Side-chain substitutions in a minibinder against an Acinetobacter gerneri protein

The target was the carboxypeptidase regulatory-like domain-containing protein of Acinetobacter gerneri, or possibly one domain of it.

Target sequence: MLTLKNAKIGILAIGQALSLMLCSEKTMYLTPDAKGVLYDAETKQPLRNVSGYISFSPGKSKKDLITTNNRGEFNIHGITYTYYLFRPSKESVGYPAEIYIDFENFKHKTFTYTGLVPESYAYSSNAEMNVGRIDLQPLASSK

Starting minibinder sequence: SEEARRRRLRRRYRRIYRRRWRRQIRRLGRKPTPVMLRVVDQVFDQKFDDDDDDIEFDDDDWDDDD

Predicted starting complex, target first:
Amino acid sequence: MLTLKNAKIGILAIGQALSLMLCSEKTMYLTPDAKGVLYDAETKQPLRNVSGYISFSPGKSKKDLITTNNRGEFNIHGITYTYYLFRPSKESVGYPAEIYIDFENFKHKTFTYTGLVPESYAYSSNAEMNVGRIDLQPLASSK
Amino acid sequence: SEEARRRRLRRRYRRIYRRRWRRQIRRLGRKPTPVMLRVVDQVFDQKFDDDDDDIEFDDDDWDDDD
Repeated sequence: MLTLKNAKIGILAIGQALSLMLCSEKTMYLTPDAKGVLYDAETKQPLRNVSGYISFSPGKSKKDLITTNNRGEFNIHGITYTYYLFRPSKESVGYPAEIYIDFENFKHKTFTYTGLVPESYAYSSNAEMNVGRIDLQPLASSK
Repeated sequence: SEEARRRRLRRRYRRIYRRRWRRQIRRLGRKPTPVMLRVVDQVFDQKFDDDDDDIEFDDDDWDDDD
């Protein structure tokens, strides 16, 4: 038989336990990490030591600034999503399999990688995907 | 005020970002879901800090995607 004081303590304890469960953050990967190499489509040479924007999300941010190495190579980190309690299904998340590349004096490019990544990388572990060679088309300039 | 202007600008960019993302999802043959909207908001917040005063969007590129 519960007294009123014991019932109030029980309700507070249940409320505190529920709050702790809701505070447990979990992380999933929306994309893999990616590496690749950029080439100038006209000169057929790598874009060596050049800075530009490469991201798994549209838009430009200082955080997306990447400098290629002396072989034209780049590496970007995948994007994560933080959730509580239950991991959303892959269908519910549905993050587009695209990389957005924006380098000065080149047409920006949207690279689609759907066939390069096993479905399991989206949920369980951060993996690295090699997208190979990506050719960028130079912009036409007046001179 | 300057703070109020920055908040209005960030809200505008968030709306543009959501609109572009929904269009992309529909292009892939999918329907937007509430969890997709939460994902987009987290991606936006990771990409653009709250205290970043120098966020620049190319309005022509973003507005034309509507």

All structures and binding effects described here were predicted by computation, and none was measured.

1. The first mutant combined Tyr17→Phe, Arg30→Glu and Lys47→Tyr in the binder, and was predicted to be a large setback relative to the starting design, which remained the template. In that template, Tyr17 and Arg30 hydrogen-bonded to the target backbone at Pro58 and Glu91, respectively. Lys47, in the binder's second helix, formed a salt bridge with target Asp64 and hydrogen bonds with target Ser55, Ser57, Gly59 and Ser61. The mutant could not be placed reliably on the target, so its contacts were unknown, and no single substitution could be blamed.

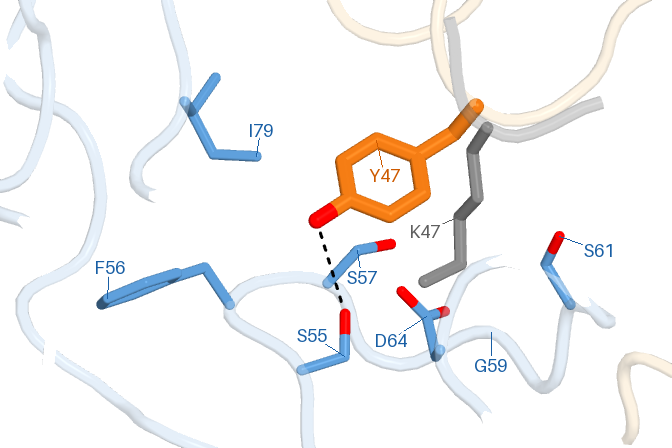
Lys47→Tyr near target Ser55, Ser57, Gly59, Ser61 and Asp64, with the old side chain gray, the new one orange and target residues blue. These views use one predicted model apiece and draw its polar contacts as dashes; the discussion ignores those that don't recur across predictions.

2. Predicted affinity following Arg20→Gln, Lys47→Glu and Glu56→Asn turned out lower. Glu47 kept only the hydrogen bond from its backbone to target Ser61, and it put a negative charge beside target Asp64. Binder Gln20 merely grazed target Pro58, against which the arginine had packed, while binder position 56 stayed peripheral. Exchanging a salt bridge for repulsion was a plausible cause, although it was not tested alone.

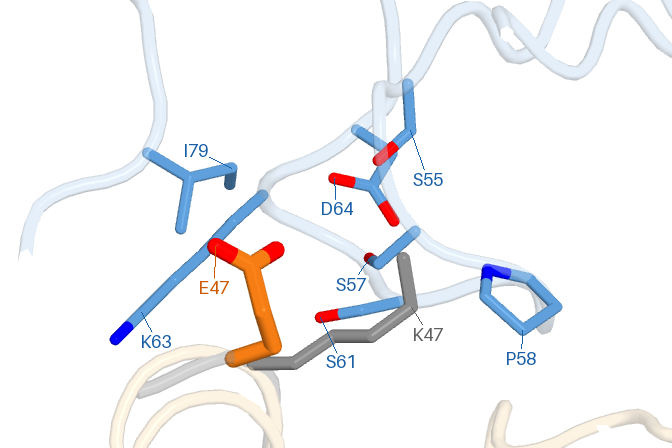
Lys47→Glu with target Ser55, Ser57, Ser61, Lys63 and Asp64.

3. The binder bearing Glu56→Val performed like the template in the predictions, and the substitution was not kept. The glutamate, in a binder loop, had only brushed target Lys60. Valine packed against that lysine and formed a backbone-to-backbone hydrogen bond with it, while binder Trp62 lost its packing on target Pro58. The gain and the loss may have cancelled.

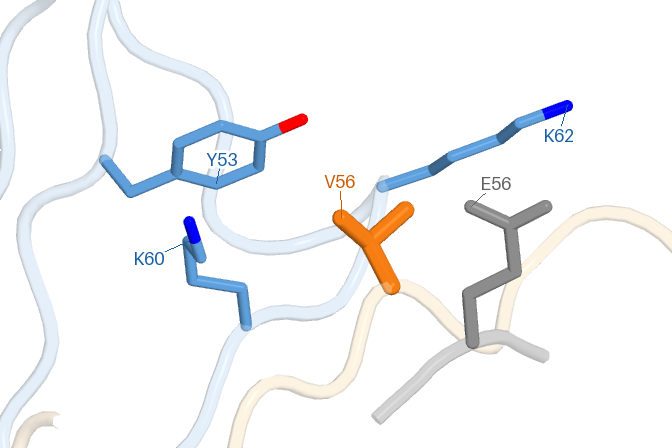
Glu56→Val with target Tyr53, Lys60 and Lys62.

4. With the template as the baseline, Val39→Asn greatly lowered computed affinity. From the binder's second helix, valine had nestled against target Leu30, Tyr81 and Val93, whereas asparagine packed only on Tyr81. An amide is costly to remove from water unless it finds hydrogen-bond partners, so it probably suited this hydrophobic patch poorly.

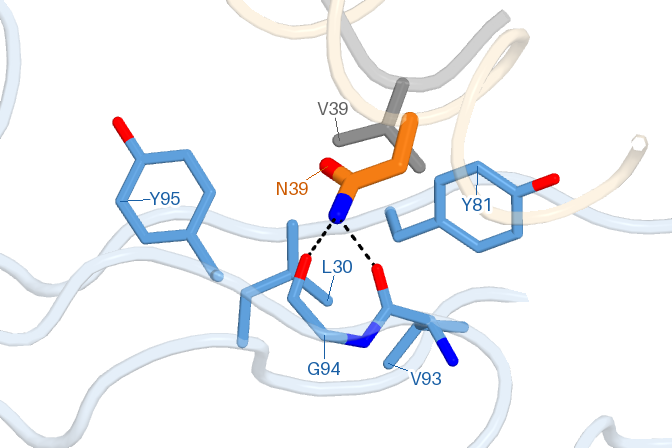
Val39→Asn with target Leu30, Tyr81, Val93 and Tyr95.

5. Gln24→Ala, in the binder's first helix, was predicted to be a wash, and the template stayed as it was. Glutamine had hydrogen-bonded to target Glu98 and Tyr100, while alanine made only faint contact with target Pro96. Elsewhere, binder Lys47 replaced binder Tyr17 in bonding to the backbone of target Pro58. The glutamine's bonds may have been worth little overall, as often happens when water can satisfy the same groups.

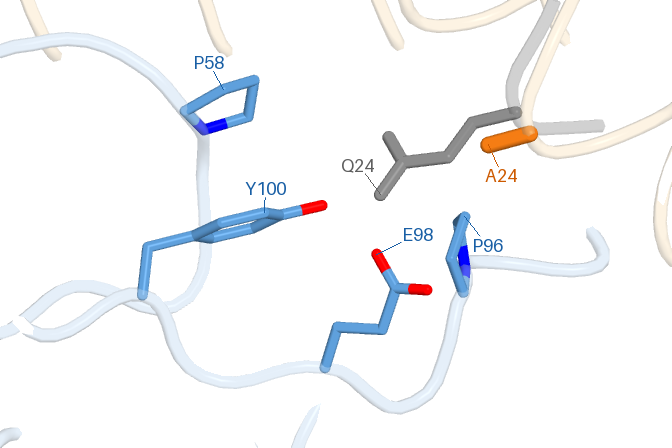
Gln24→Ala with target Pro96, Glu98 and Tyr100.

6. Modelled affinity following Gln24→His turned out higher, and this mutant became the template. Histidine retained the hydrogen bonds to target Glu98 and Tyr100. Binder Arg30 gained a bond to the backbone of target Gly94, although some packing on target Pro58 and Ile79 disappeared. The ring may have presented its polar atoms with less flexibility than glutamine, but the contacts alone did not explain the gain.

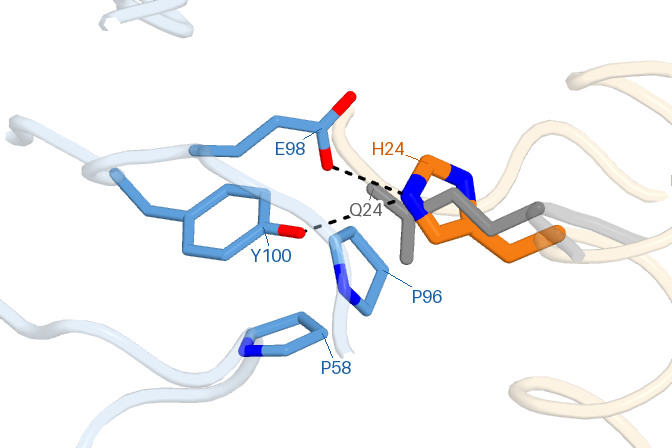
Gln24→His with target Pro96, Glu98 and Tyr100.

7. The binder bearing Phe48→Leu was predicted to underperform the new template. Phenylalanine, in the loop after the second helix, had rested on target Ser61. Leucine instead hydrogen-bonded through its backbone to target Lys63, and neighbouring binder Lys47 also stopped packing on Ser61. Added contacts with target Lys60 and Lys63 did not compensate, suggesting that the aromatic ring helped seat this part of the binder.

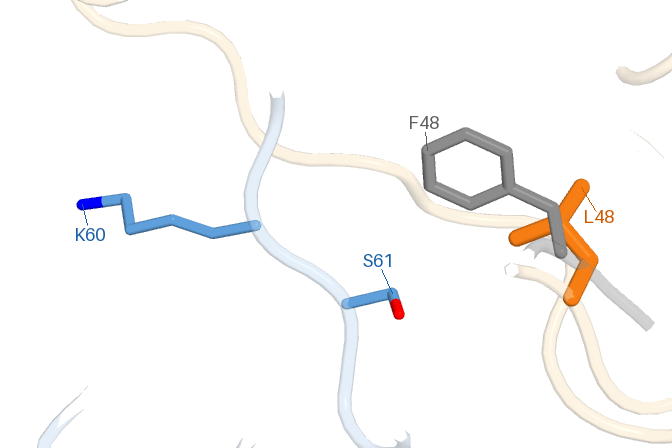
Phe48→Leu with target Lys60 and Ser61.

8. Relative to the template, Val39→Met sharply lowered predicted affinity. Methionine still packed on target Leu30, Tyr81 and Val93, and exchanged target Tyr95 for Pro88. Nearby, binder Thr33 lost its bond to target Ser92, and binder Val35 and Met36 came off target Val93. The longer side chain probably displaced its neighbours. Together with the asparagine result, this suggested a site for something both compact and nonpolar.

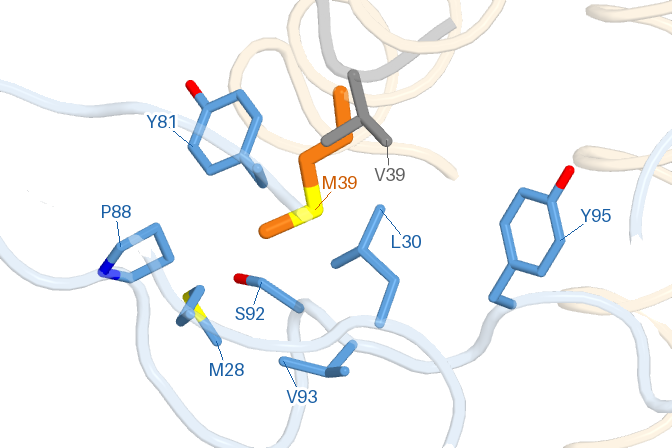
Val39→Met with target Leu30, Tyr81, Pro88, Val93 and Tyr95.

9. Tyr17→Phe on its own was computed to be a setback. Without the hydroxyl, this first-helix residue could not hydrogen-bond to the backbone of target Pro58, and it packed on target Ser57 and Pro58 instead. Binder His24 also lost its bond to target Tyr100, and binder Ile25 its packing on target Pro96. Those wider changes may have mattered, since mutant 5 had lost the same tyrosine bond at no evident cost.

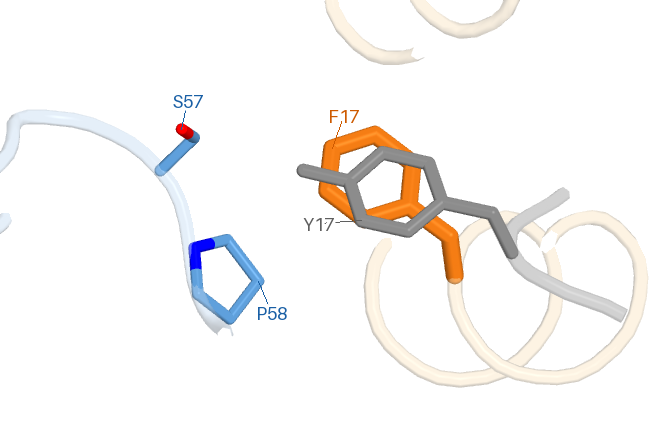
Tyr17→Phe with target Ser57 and Pro58.

10. Expected affinity following Tyr17→Trp, Gln42→Val and Asp49→Tyr turned out lower. Tryptophan gave up the bond to target Pro58 and scarcely reached that loop. Valine, in the second helix, still packed on target Tyr81 but lost the glutamine's packing and hydrogen bond at target Thr82. Binder Tyr49 could not replace the aspartate's salt bridge with target Lys63. Each substitution removed a polar interaction, and their effects could not be separated.

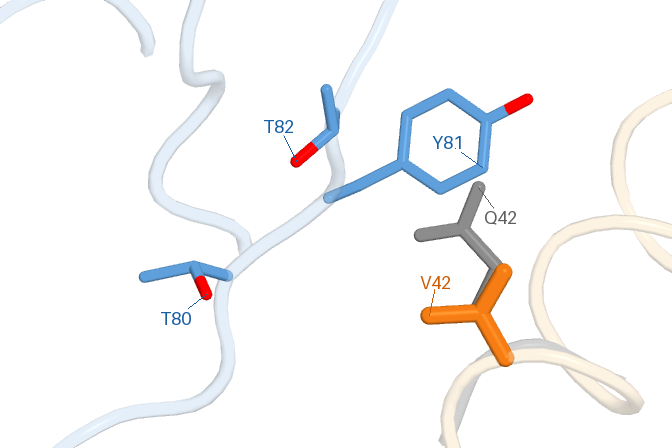
Gln42→Val with target Thr80, Tyr81 and Thr82.

11. The binder bearing Lys47→Trp underperformed the template in the predictions. The indole lay along target Ser57, Gly59, Lys60 and Ser61 and hydrogen-bonded to target Asp64, but the lysine's salt bridge and its bonds to the serines and glycine were gone. Broad packing apparently could not replace a flexible, positively charged donor among so many oxygen atoms.

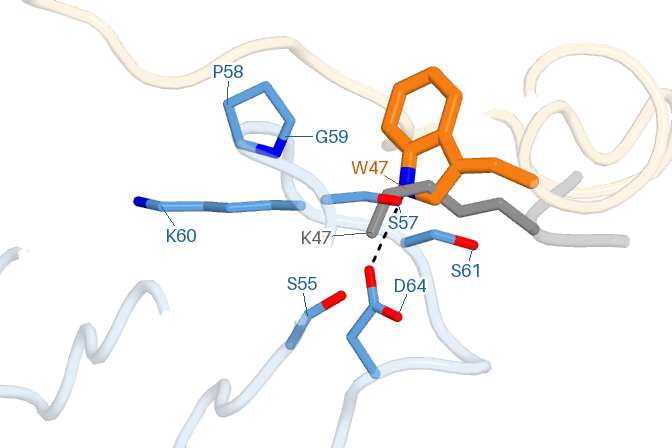
Lys47→Trp with target Ser57, Gly59, Lys60, Ser61 and Asp64.

12. With the template as the baseline, Leu9→Ala, Ile25→Leu and Thr33→Ser together raised predicted affinity, and all were carried forward in a new template. Binder position 9 had no stable target contact before or after. Leu25 packed on target Pro96 as isoleucine had, and Ser33, in the loop between the binder's helices, kept the hydrogen bond to the backbone of target Ser92. Binder Val39 lost its packing on target Val93. These contacts did not explain the improvement, and no substitution could be credited alone.

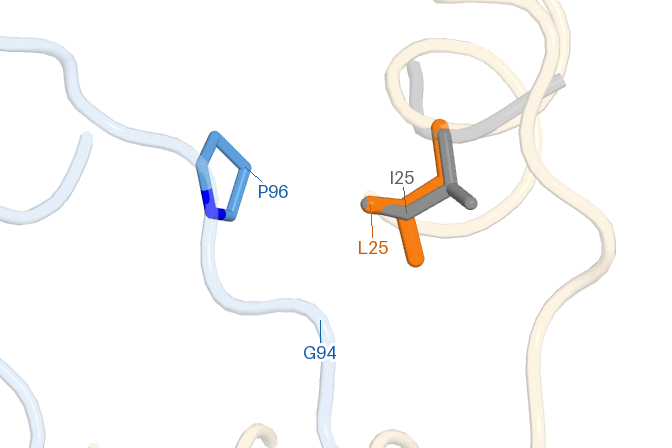
Ile25→Leu with target Gly94 and Pro96.

13. The combination of Gln42→Ser, Asp64→Glu and Asp66→Leu in the binder was predicted to be a large setback. Serine, like valine earlier, kept the contact with target Tyr81 but lost target Thr82. In the binder's tail, position 64 lost its faint contacts with target residues 107 to 110, and Leu66 gave up a salt bridge with target Lys107. The binder also shifted, parting its His24 from target Glu98 and Tyr100. Changes in the helix, the tail or both could have been responsible.

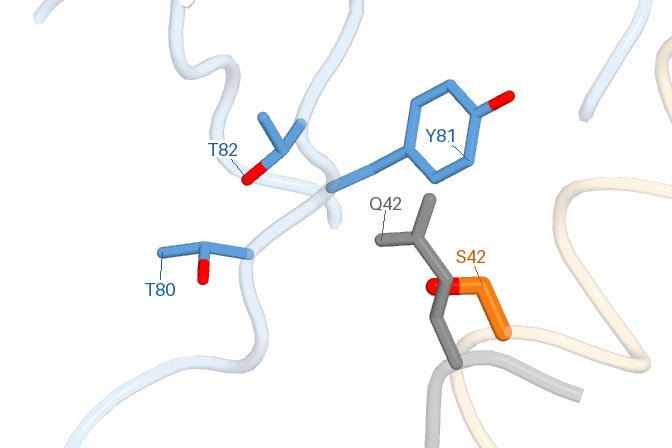
Gln42→Ser with target Thr80, Tyr81 and Thr82.

14. Computed affinity following His24→Asn turned out lower. Asparagine bonded to target Tyr100 but no longer to target Glu98, which formed a salt bridge with binder Arg27 instead. Shorter reach was at most a partial explanation, because alanine had matched glutamine in an earlier template without bonding to either residue. The advantage seemed particular to histidine, perhaps through its shape.

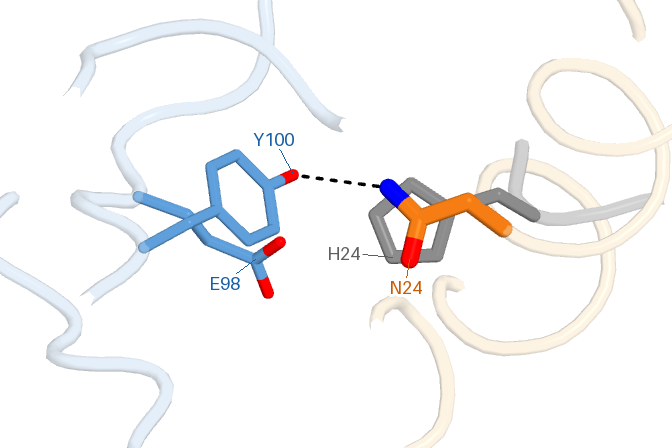
His24→Asn with target Glu98 and Tyr100.

15. The binder bearing Leu28→Phe was predicted to underperform the template by a wide margin. Leucine, near the end of the first helix, had packed on target Pro96, whereas phenylalanine found no lasting contact with the target. Both are hydrophobic, so the likely difficulty was fitting a larger, flat ring where a branched side chain had sat.

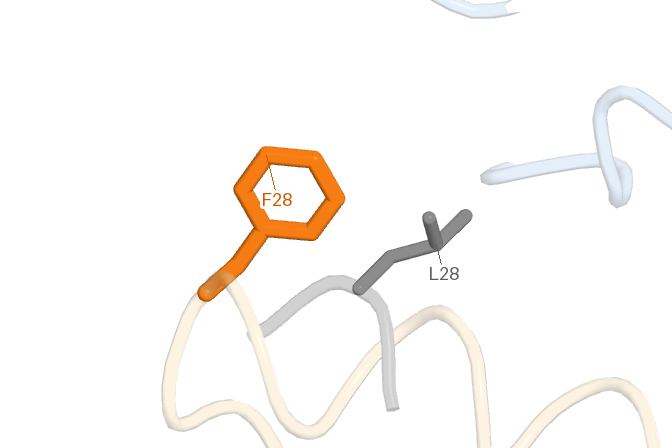
Leu28→Phe, with the old binder superimposed on the new pose.

16. Against the template, Leu25→Lys lowered modelled affinity. Leucine had also packed on target Pro96, but lysine made no persistent contact. The binder shifted, bringing its Tyr13 and Ile16 onto target Pro58 while its Trp21 left target Pro58 and Tyr95. Since isoleucine and leucine both packed here, the nonpolar proline ring probably favored a hydrocarbon partner over a charged one.

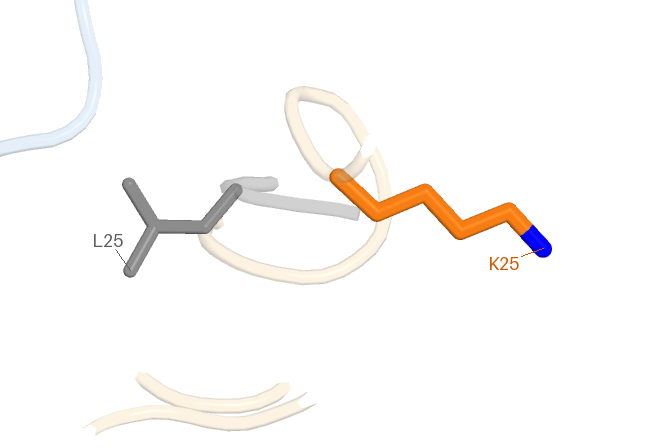
Leu25→Lys, with the old binder superimposed on the new pose.

17. Lys47→Phe was predicted to be a large setback. Phenylalanine packed on target Ser57 and Ile79 but made none of the lysine's polar interactions. The pose moved, and binder Tyr17 and His24 lost their bonds to target Pro58 and Glu98, respectively. Unlike tryptophan, phenylalanine had no side-chain donor for target Asp64, which may explain its larger penalty, although the templates differed.

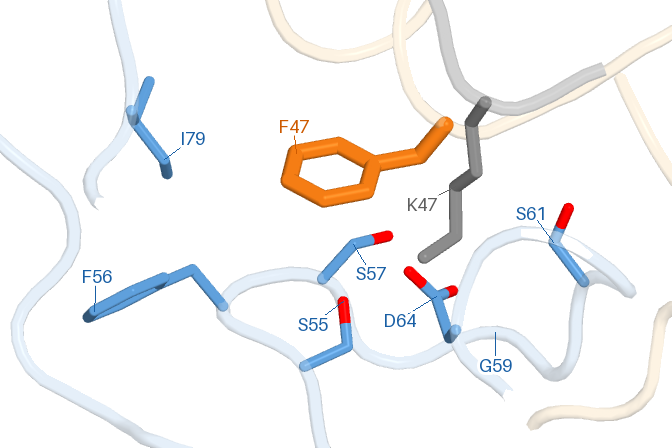
Lys47→Phe with target Ser55, Ser57, Asp64 and Ile79.

18. Predicted affinity following Glu56→Arg, Asp58→Asn and Asp64→Glu in the binder's tail turned out about unchanged, and the template was retained. Arg56 skimmed target Lys60 as glutamate had, binder position 58 still had no stable contact, and Glu64 lost the aspartate's marginal ones. These positions seemed tolerant, which pointed tentatively to Gln42→Ser or Asp66→Leu as the source of the loss in mutant 13.

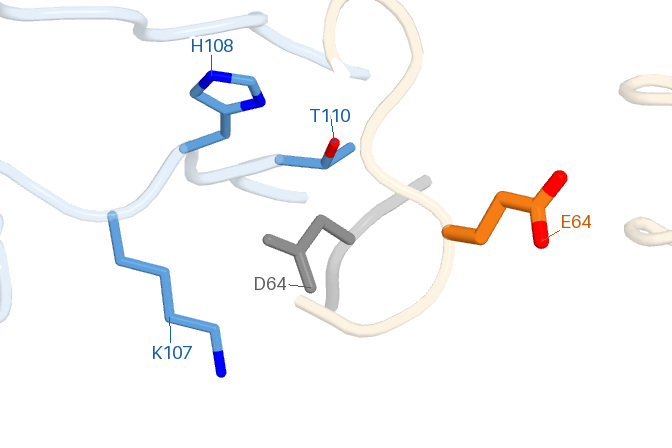
Binder Asp64→Glu with target Lys107, His108 and Thr110.

The best design overall was mutant 12, carrying Leu9→Ala, Gln24→His, Ile25→Leu and Thr33→Ser. It was predicted to bind far better than the starting design, and its interface was modelled with confidence.

Final sequence: SEEARRRRARRRYRRIYRRRWRRHLRRLGRKPSPVMLRVVDQVFDQKFDDDDDDIEFDDDDWDDDD

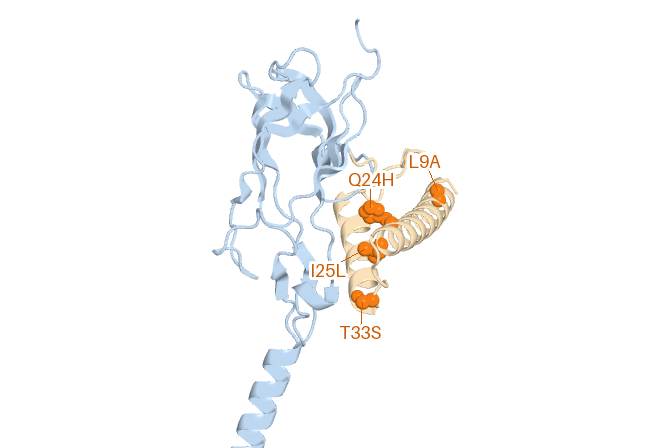
The whole final complex, with the target pale blue, the binder pale orange and side chains that differ from the start as orange spheres.

The predictions favored a binder with closely fitted nonpolar side chains. Compact Val39 suited the patch formed by target Leu30, Tyr81 and Tyr95, and leucines at binder positions 25 and 28 suited target Pro96. Binder Trp21, Val35 and Met36 added to this packing but were never varied.

Among the binder's polar residues, the predictions favored Lys47 facing target Asp64 and the nearby serines, His24 facing target Glu98 and Tyr100, and Tyr17 beside the backbone of target Pro58. They also preferred phenylalanine to leucine at binder position 48. Support for binder Ala9, Ser33, Gln42, Asp49 and Asp66 was less direct, coming only from combined substitutions, while positions 56, 58 and 64 tolerated some change.

The choices to avoid in the binder, according to the predictions, were a polar or longer side chain at 39, an aromatic ring at 28, lysine at 25, asparagine at 24, phenylalanine at 17, and an acidic or aromatic replacement for Lys47.